The target was a UspA domain protein from Syntrophomonadaceae, a member of the universal stress protein family, and the sequence may cover just one domain of it.

Target: MFKKILVAIDGSEQSVKAARAAIDIASKNGGEIHLLHVVRPPAFDYSGVDFTGSMLPPEIPDYLIDEWSKVGQLILDKARKEVESEDVQTTIEVGMGDPAQVICDTAEKGNYELIVMGRRGVGGLGGLLLGSVSNRVLQLASCPVLIVH

Starting minibinder, 74 residues: DEFEFYANQPDIKALDADDDADARFRLRIERDDDGTYYISRLEFEGSDGVSDETLKDYVAKVLGIDEDDIRVVN

Here is the predicted structure of the unmutated complex.
């Protein structure tokens, strides 16, 4: 049923475990997976509003964008090597912006049928709670979401 | 392995006789070492009207597995 699966990767062991679960599903359905890592610019840039409450556009030098993309690529290359399967086509992509929004937008634009992600990412709370990104993806997604423990 | 699966009502309507239900449900899916899948209902927002058999059929289609390998638990 699910042939096009999007996996959110943040470099944590939980995100790699999520990718392995996605590969298992894709192999059973003759499907493929797409590993997405989203680079989050500094929090100030997400609001478009500075500390005084004024609306400001983000101003990020091109060399920082390039460096962040290189780090994202390394994270994805490592994850792909750890979950690589002969039977499942695996592609990678680095996105930039608000992680939950980029994940959901990517899923819609690429017609992905399932989003797979870990319960929490690298910066999430320990234990039983969903991370902020996974919780927002559950709120925004228009396709099913599989949370892997 | 343990999963939590979230789906909105549109994903269920093809499997449920009550098409007017505004269902949003959360499932925990555990796979045993022998390949058996166990499904638990974790959250009930309209999903109480979905039978065990309907859930098994849906999960089988989602995961690409045989319904006979699935057990619903309470």
């Amino acid at each position: 049923m699910f042939k096009k699966i999007l996996v959110a990767i943040d470099g944590s062991e939980q995100s790699v475990k999520a990718a392995r679960a996605a590969i298992d599903i894709a192999s059973k359905n003759g499907g493929e997976i797409h590993l997405l890592h989203v680079v989050r610019p500094p929090a100030f840039d997400y609001s478009g509003v500075d500390f005084t409450g004024s609306m400001l556009p983000p101003e990020i030098p091109d060399y920082l964008i390039d460096e962040w993309s290189k780090v994202g690529q390394l994270i994805l290359d490592k994850a792909r090597k750890e979950v690589e399967s002969e039977d499942v086509q695996t592609t990678i992509e680095v996105g930039m912006g608000d992680p939950a929004q980029v994940i959901c937008d990517t899923a819609e634009k690429g017609n992905y049928e399932l989003i797979v992600m870990g319960r929490r990412g690298v910066g999430g709370l320990g234990g039983l709670l969903l991370g902020s990104v996974s919780n927002r993806v559950l709120q925004l997604a228009s396709c099913p979401v599989l949370i892997v423990h | 392995d343990e999963f939590e699966f979230y789906a909105n009502q549109p994903d269920i309507k093809a499997l449920d006789a009550d098409d007017d239900a505004d269902a949003r449900f959360r499932l925990r899916i555990e796979r045993d070492d022998d390949g058996t899948y166990y499904i638990s209902r974790l959250e009930f927002e309209g999903s109480d009207g979905v039978s065990d058999e309907t859930l098994k059929d849906y999960v089988a289609k989602v995961l690409g597995i045989d319904e006979d390998d699935i057990r619903v638990v309470n």

The site lay along the target's last strand, V145 to I147, and the surface beside it. The binder's first strand paired with it, making backbone hydrogen bonds from E2, E4 and Y6 to target H149, I147 and V145. Binder F3 and F5 rested on target L146, while V62 and L63, in the binder's helix, met target F2 and I25. All structures and binding effects here were predicted from modelled interfaces, not measured.

The first design combined D1I, E4K and V62R, and was predicted to diminish binding. In the parent, D1 only grazed the target, but E4 lay against target H149 and V62 against F2. The variant could not be placed reliably. Reversing a charge on the pairing strand or putting one against an aromatic ring could each have contributed.

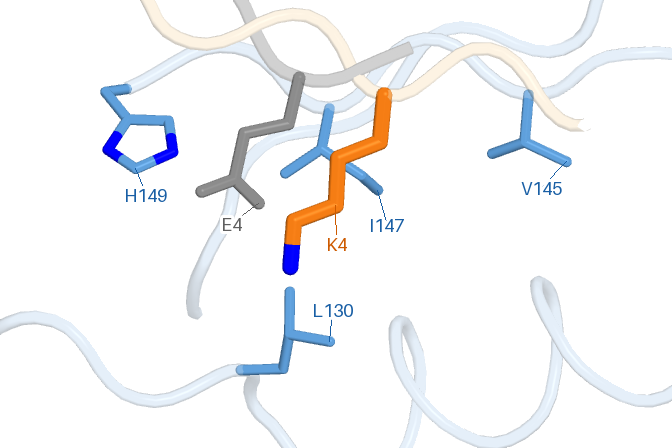
E4K near target L130, V145, I147 and H149, with the old side chain gray, the new one orange and target residues blue. Here and below, any dashes link polar atoms that lie close in one sampled model; the text counts only contacts that most of the models share.

E4D, N8D, Y58H and K61R together were also predicted to diminish binding. Aspartate kept the charge of E4 but shortened its reach beside target H149. The other three positions had only brushed target A141, P144 and M1, and with no dependable pose, no single edit could be blamed.

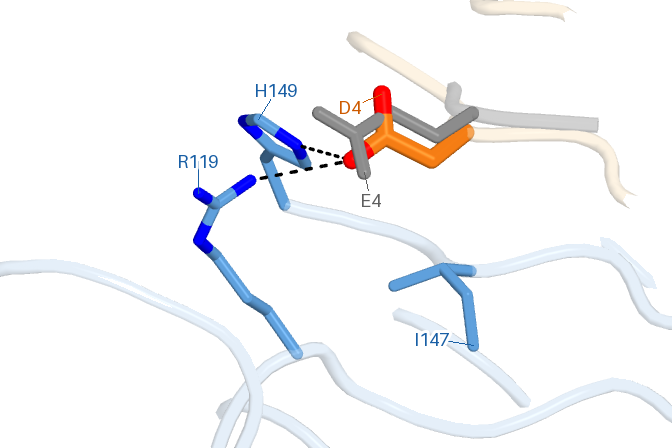
E4D with target R119, I147 and H149.

For E4Q, Y37R and K61R, the prediction was diminished binding. Glutamine kept the length of E4 without its charge, while the arginine at 37 put a positive charge near target K28. Either might have mattered, but the binder's placement was too uncertain to tell.

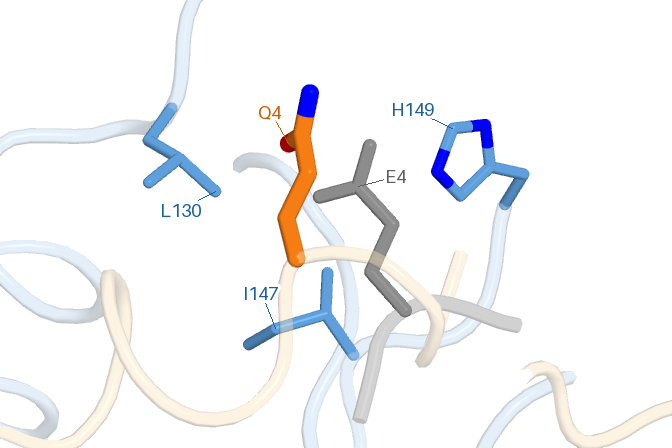
E4Q laid onto the parent's pose, with target L130, I147 and H149.

L63E on its own was predicted to diminish binding. The leucine had nestled against target I25, and the glutamate design found no convincing position. A carboxylate is costly to bury against hydrocarbon, which was the likely problem.

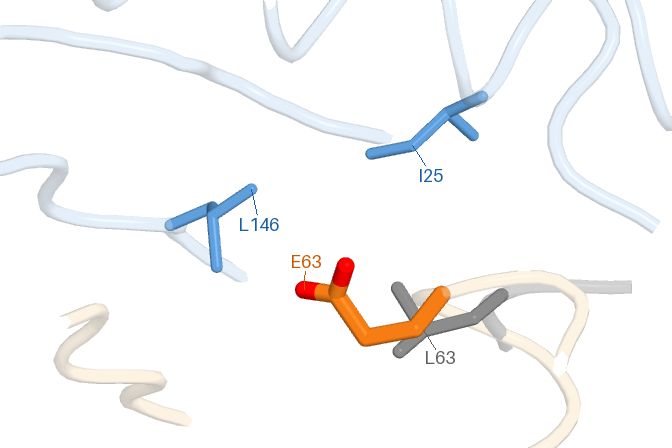
L63E beside target I25 and L146.

The next design carried E2S, Y6W, R24H and Y37F, and predicted binding fell. E2 had leaned on target H149 and Y6 on L138 and I147, whereas R24 and Y37 were peripheral. Tryptophan may have been too bulky, but the variant gave no trustworthy structure to check.

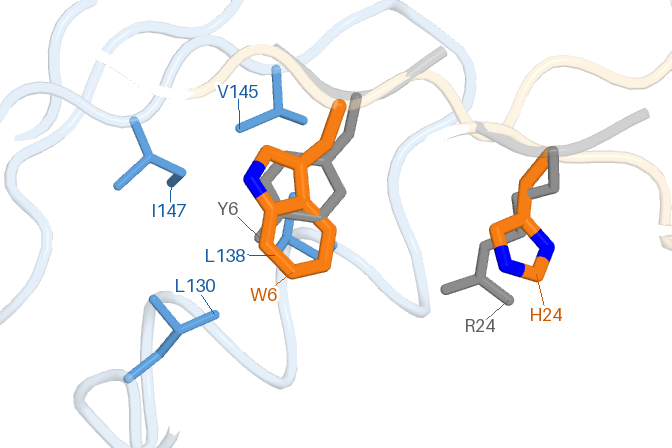
Y6W and R24H with target L130, L138, V145 and I147.

F5D, R31G and L63M were predicted to diminish binding as a set. F5 had covered target P144 and L146, a poor setting for aspartate. Methionine kept the contact facing I25 hydrophobic, and glycine, though replacing a residue with no lasting target contact, could have loosened the binder's second strand. The complex remained ill defined.

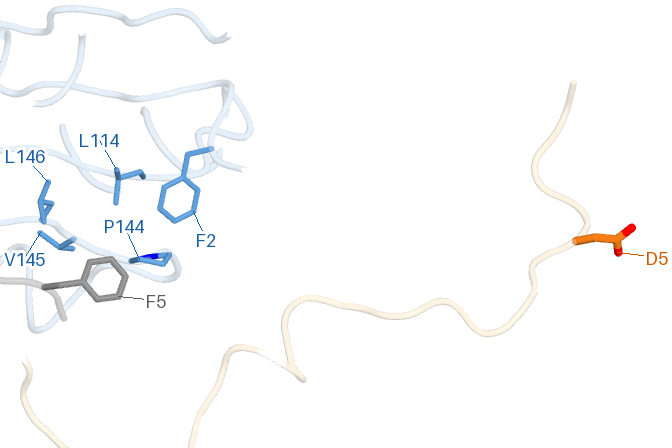
F5D laid onto the parent's pose, with target F2, L114, P144, V145 and L146.

With L63Y alone, predicted binding was diminished. The leucine against target I25 became a ring tipped with a hydroxyl, and no reliable pose emerged. The polar tip or the extra bulk may have suited this nonpolar patch poorly.

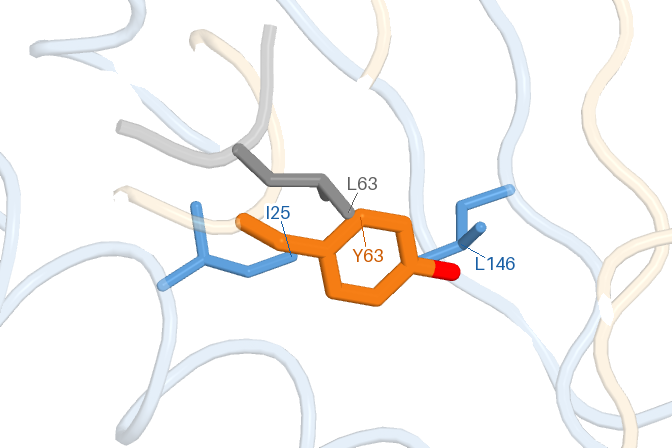
L63Y beside target I25 and L146.

F5L was predicted to boost binding greatly, and this design became the parent. Leucine kept the contact with target L146 and gave up the one with P144. Meanwhile the binder's helix engaged more fully: K61 settled on target F2, and V62 reached L114 and hydrogen-bonded through its backbone to N29. The smaller side chain probably let the helix seat more closely.

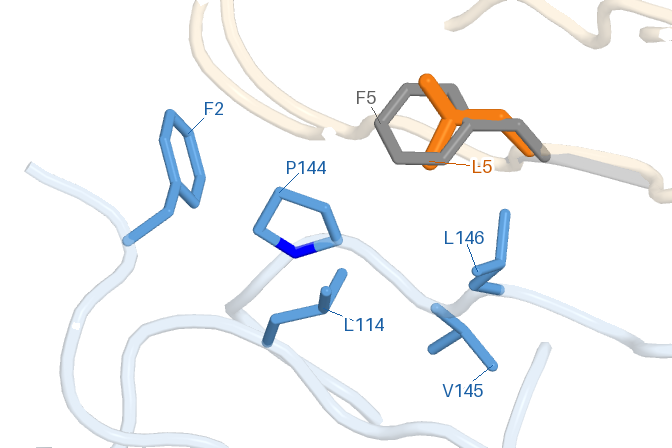
F5L among target F2, L114, P144, V145 and L146.

Combining E4Y, L5M, A7S and R31L was predicted to diminish binding sharply. In this parent E4 formed a salt bridge with target R119, which tyrosine could not make, and methionine replaced the branched leucine on L146. A7 and R31 had little or no contact. The first two edits were the natural suspects, though the binder could not be docked with any certainty.

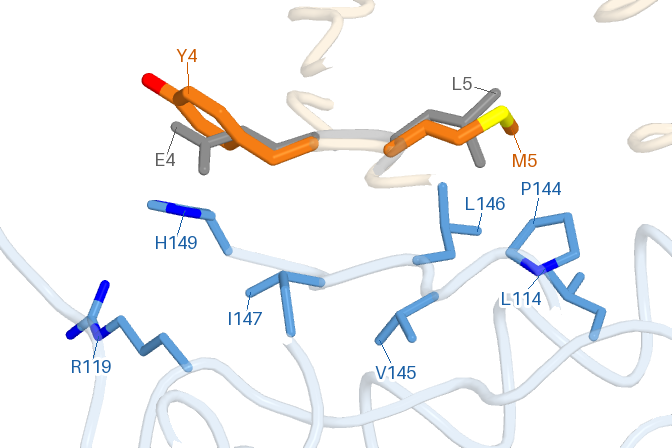
E4Y and L5M with target L114, R119, P144, V145, L146, I147 and H149.

G49P left predicted binding essentially unchanged and was not kept. Neither residue made a lasting contact with the target from this binder loop, which apparently tolerated the stiffer proline.

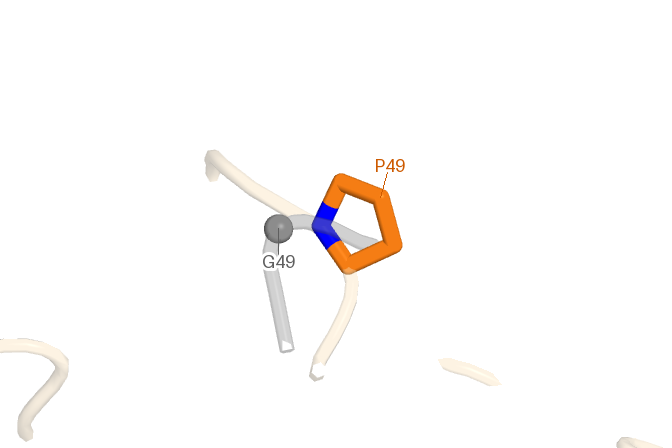
G49P, with no target residue close enough to draw.

Y6F likewise made little difference to predicted binding, and the parent stayed. Phenylalanine kept the backbone bond to target V145 and the packing on L138, though not that on I147. The hydroxyl seemed dispensable.

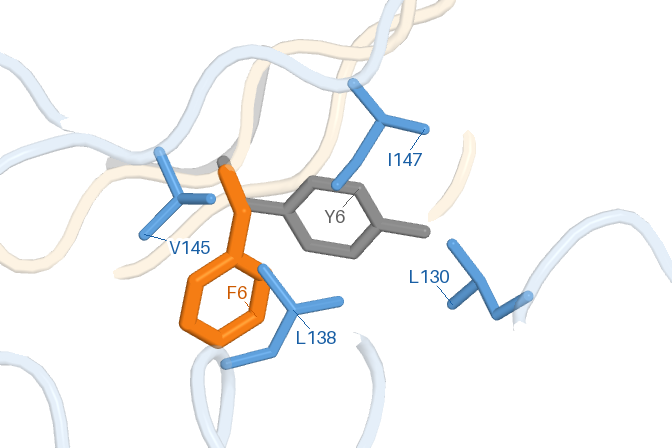
Y6F with target L130, L138, V145 and I147.

E2R, A21P and K61E together were predicted to boost binding, and all were carried forward. R2 held target H149 just as E2 had, consistent with a backbone pairing indifferent to charge, and P21 stayed clear of the target. E61 still lay on target F2 and added a hydrogen bond to the backbone of M1, while binder N8 gained one to the backbone of L138. The new bonds could explain the gain, but no edit was isolated.

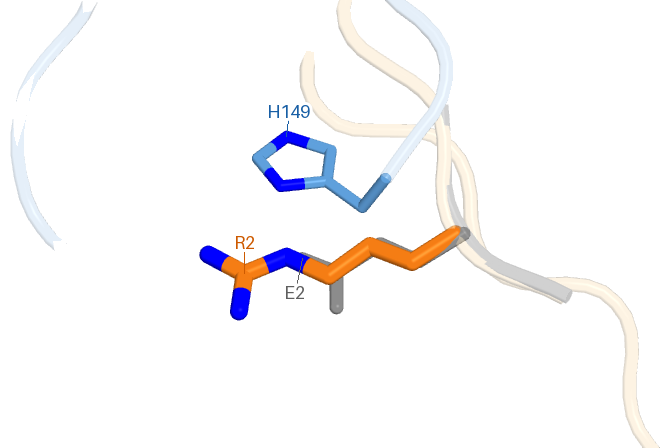
E2R beside target H149.

N8S was predicted to diminish binding. The asparagine had hydrogen-bonded to the backbone of target L138 and A141, and serine, presumably too short, made no persistent contact. Binder D11 came to rest on target P144, evidently without making up the loss.

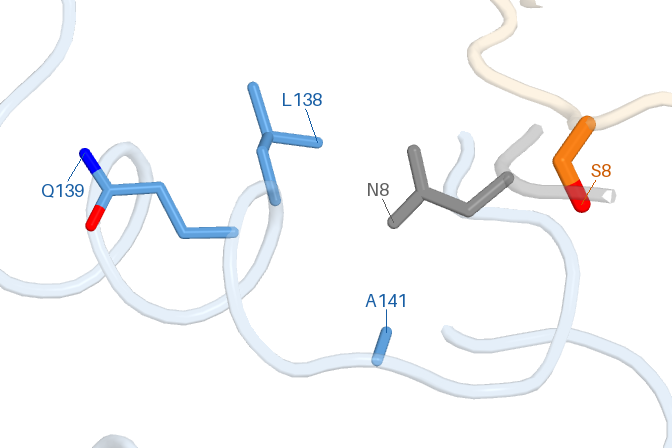
N8S near target L138, Q139 and A141.

A large drop in predicted binding followed Y58Q. The tyrosine had packed against target F2, whereas glutamine did not hold on to the target. The bonds from binder N8 to L138 and from V62 to N29 also disappeared, suggesting that the ring helped position the whole binder.

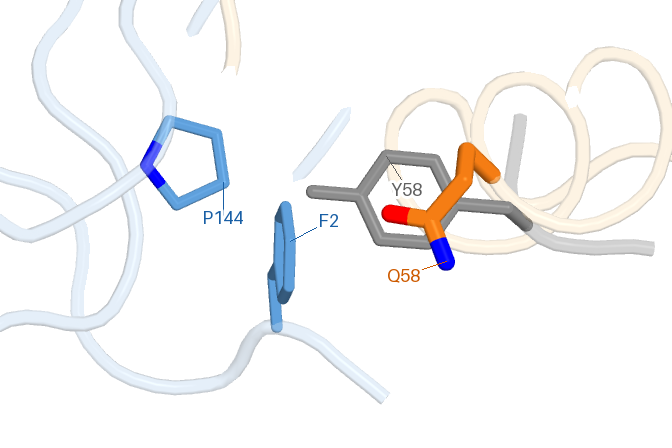
Y58Q with target F2 and P144.

Y6F, N8S, P10R and L63F were jointly predicted to boost binding, giving a new parent. F6 kept the tyrosine's contacts, F63 covered target I25 and L146 as leucine had, and neither S8 nor R10 engaged the target. Elsewhere, binder A7 met P144, R24 bonded to the backbone of L138, and R31 formed a salt bridge with target D24, although V62 left L114.

Alone, Y6F had been neutral and N8S unfavorable, so the gain presumably came from L63F, P10R or the combination. R24 may have stood in for the lost asparagine. The tolerance of F63 hinted that tyrosine's hydroxyl had been the earlier difficulty, though the parents differed.

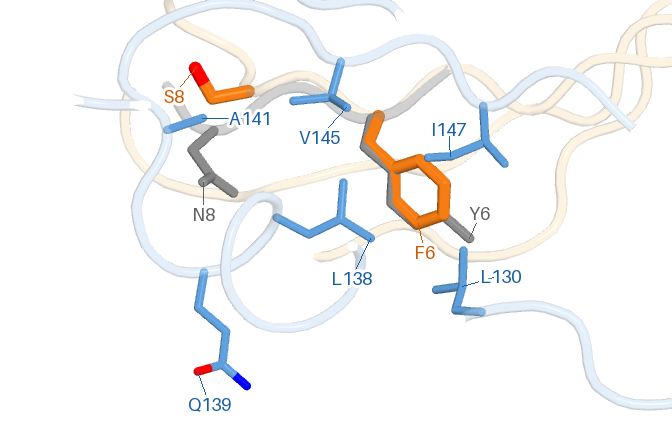
Y6F and N8S with target L130, L138, Q139, A141, V145 and I147.

E61F was predicted to diminish binding and was dropped. Phenylalanine touched target M1 and F2 much as glutamate had, but binder Y58 lost its hold on F2. The new ring may have displaced the more useful one.

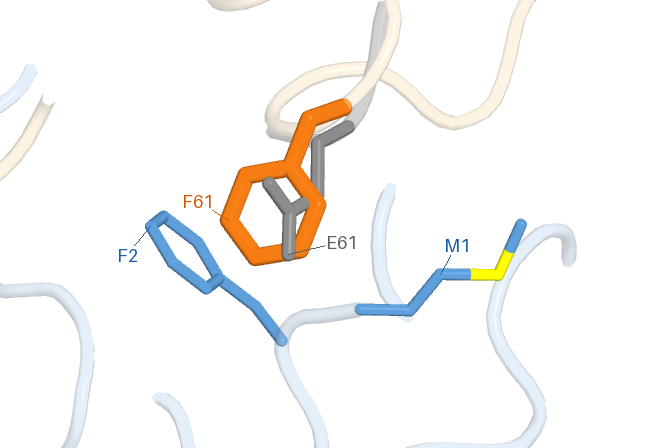
E61F beside target M1 and F2.

The best design overall therefore carried E2R, F5L, Y6F, N8S, P10R, A21P, K61E and L63F. Its modelled interface was well defined, and it was predicted to bind far better than the start.

Final sequence: DRFELFASQRDIKALDADDDPDARFRLRIERDDDGTYYISRLEFEGSDGVSDETLKDYVAEVFGIDEDDIRVVN

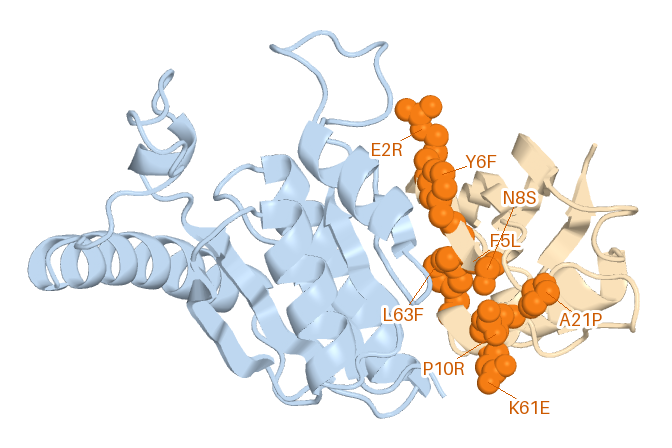
The final complex, with the target pale blue, the binder pale orange and side chains that differ from the start as orange spheres.

For this target, the predictions favored a binder strand pairing through positions 2, 4 and 6 with target H149, I147 and V145, and carrying hydrophobic side chains: phenylalanine at 3 on L146 and V148, leucine in preference to phenylalanine at 5 on L146, and tyrosine or phenylalanine at 6 on L138. Glutamate at 4 looked worth keeping, although it was only replaced alongside other edits.

On the binder's helix, they favored an aromatic residue at 58 and valine at 62 against target F2, with leucine or phenylalanine at 63 on I25 and L146. Around the rim, the better designs offered a hydrogen-bond donor to the backbone of target L138, from N8 or R24, and the best paired R31 with target D24. The predictions argued against glutamate or tyrosine at 63, glutamine at 58, phenylalanine at 61, and shortening N8 with nothing to take over its bonding.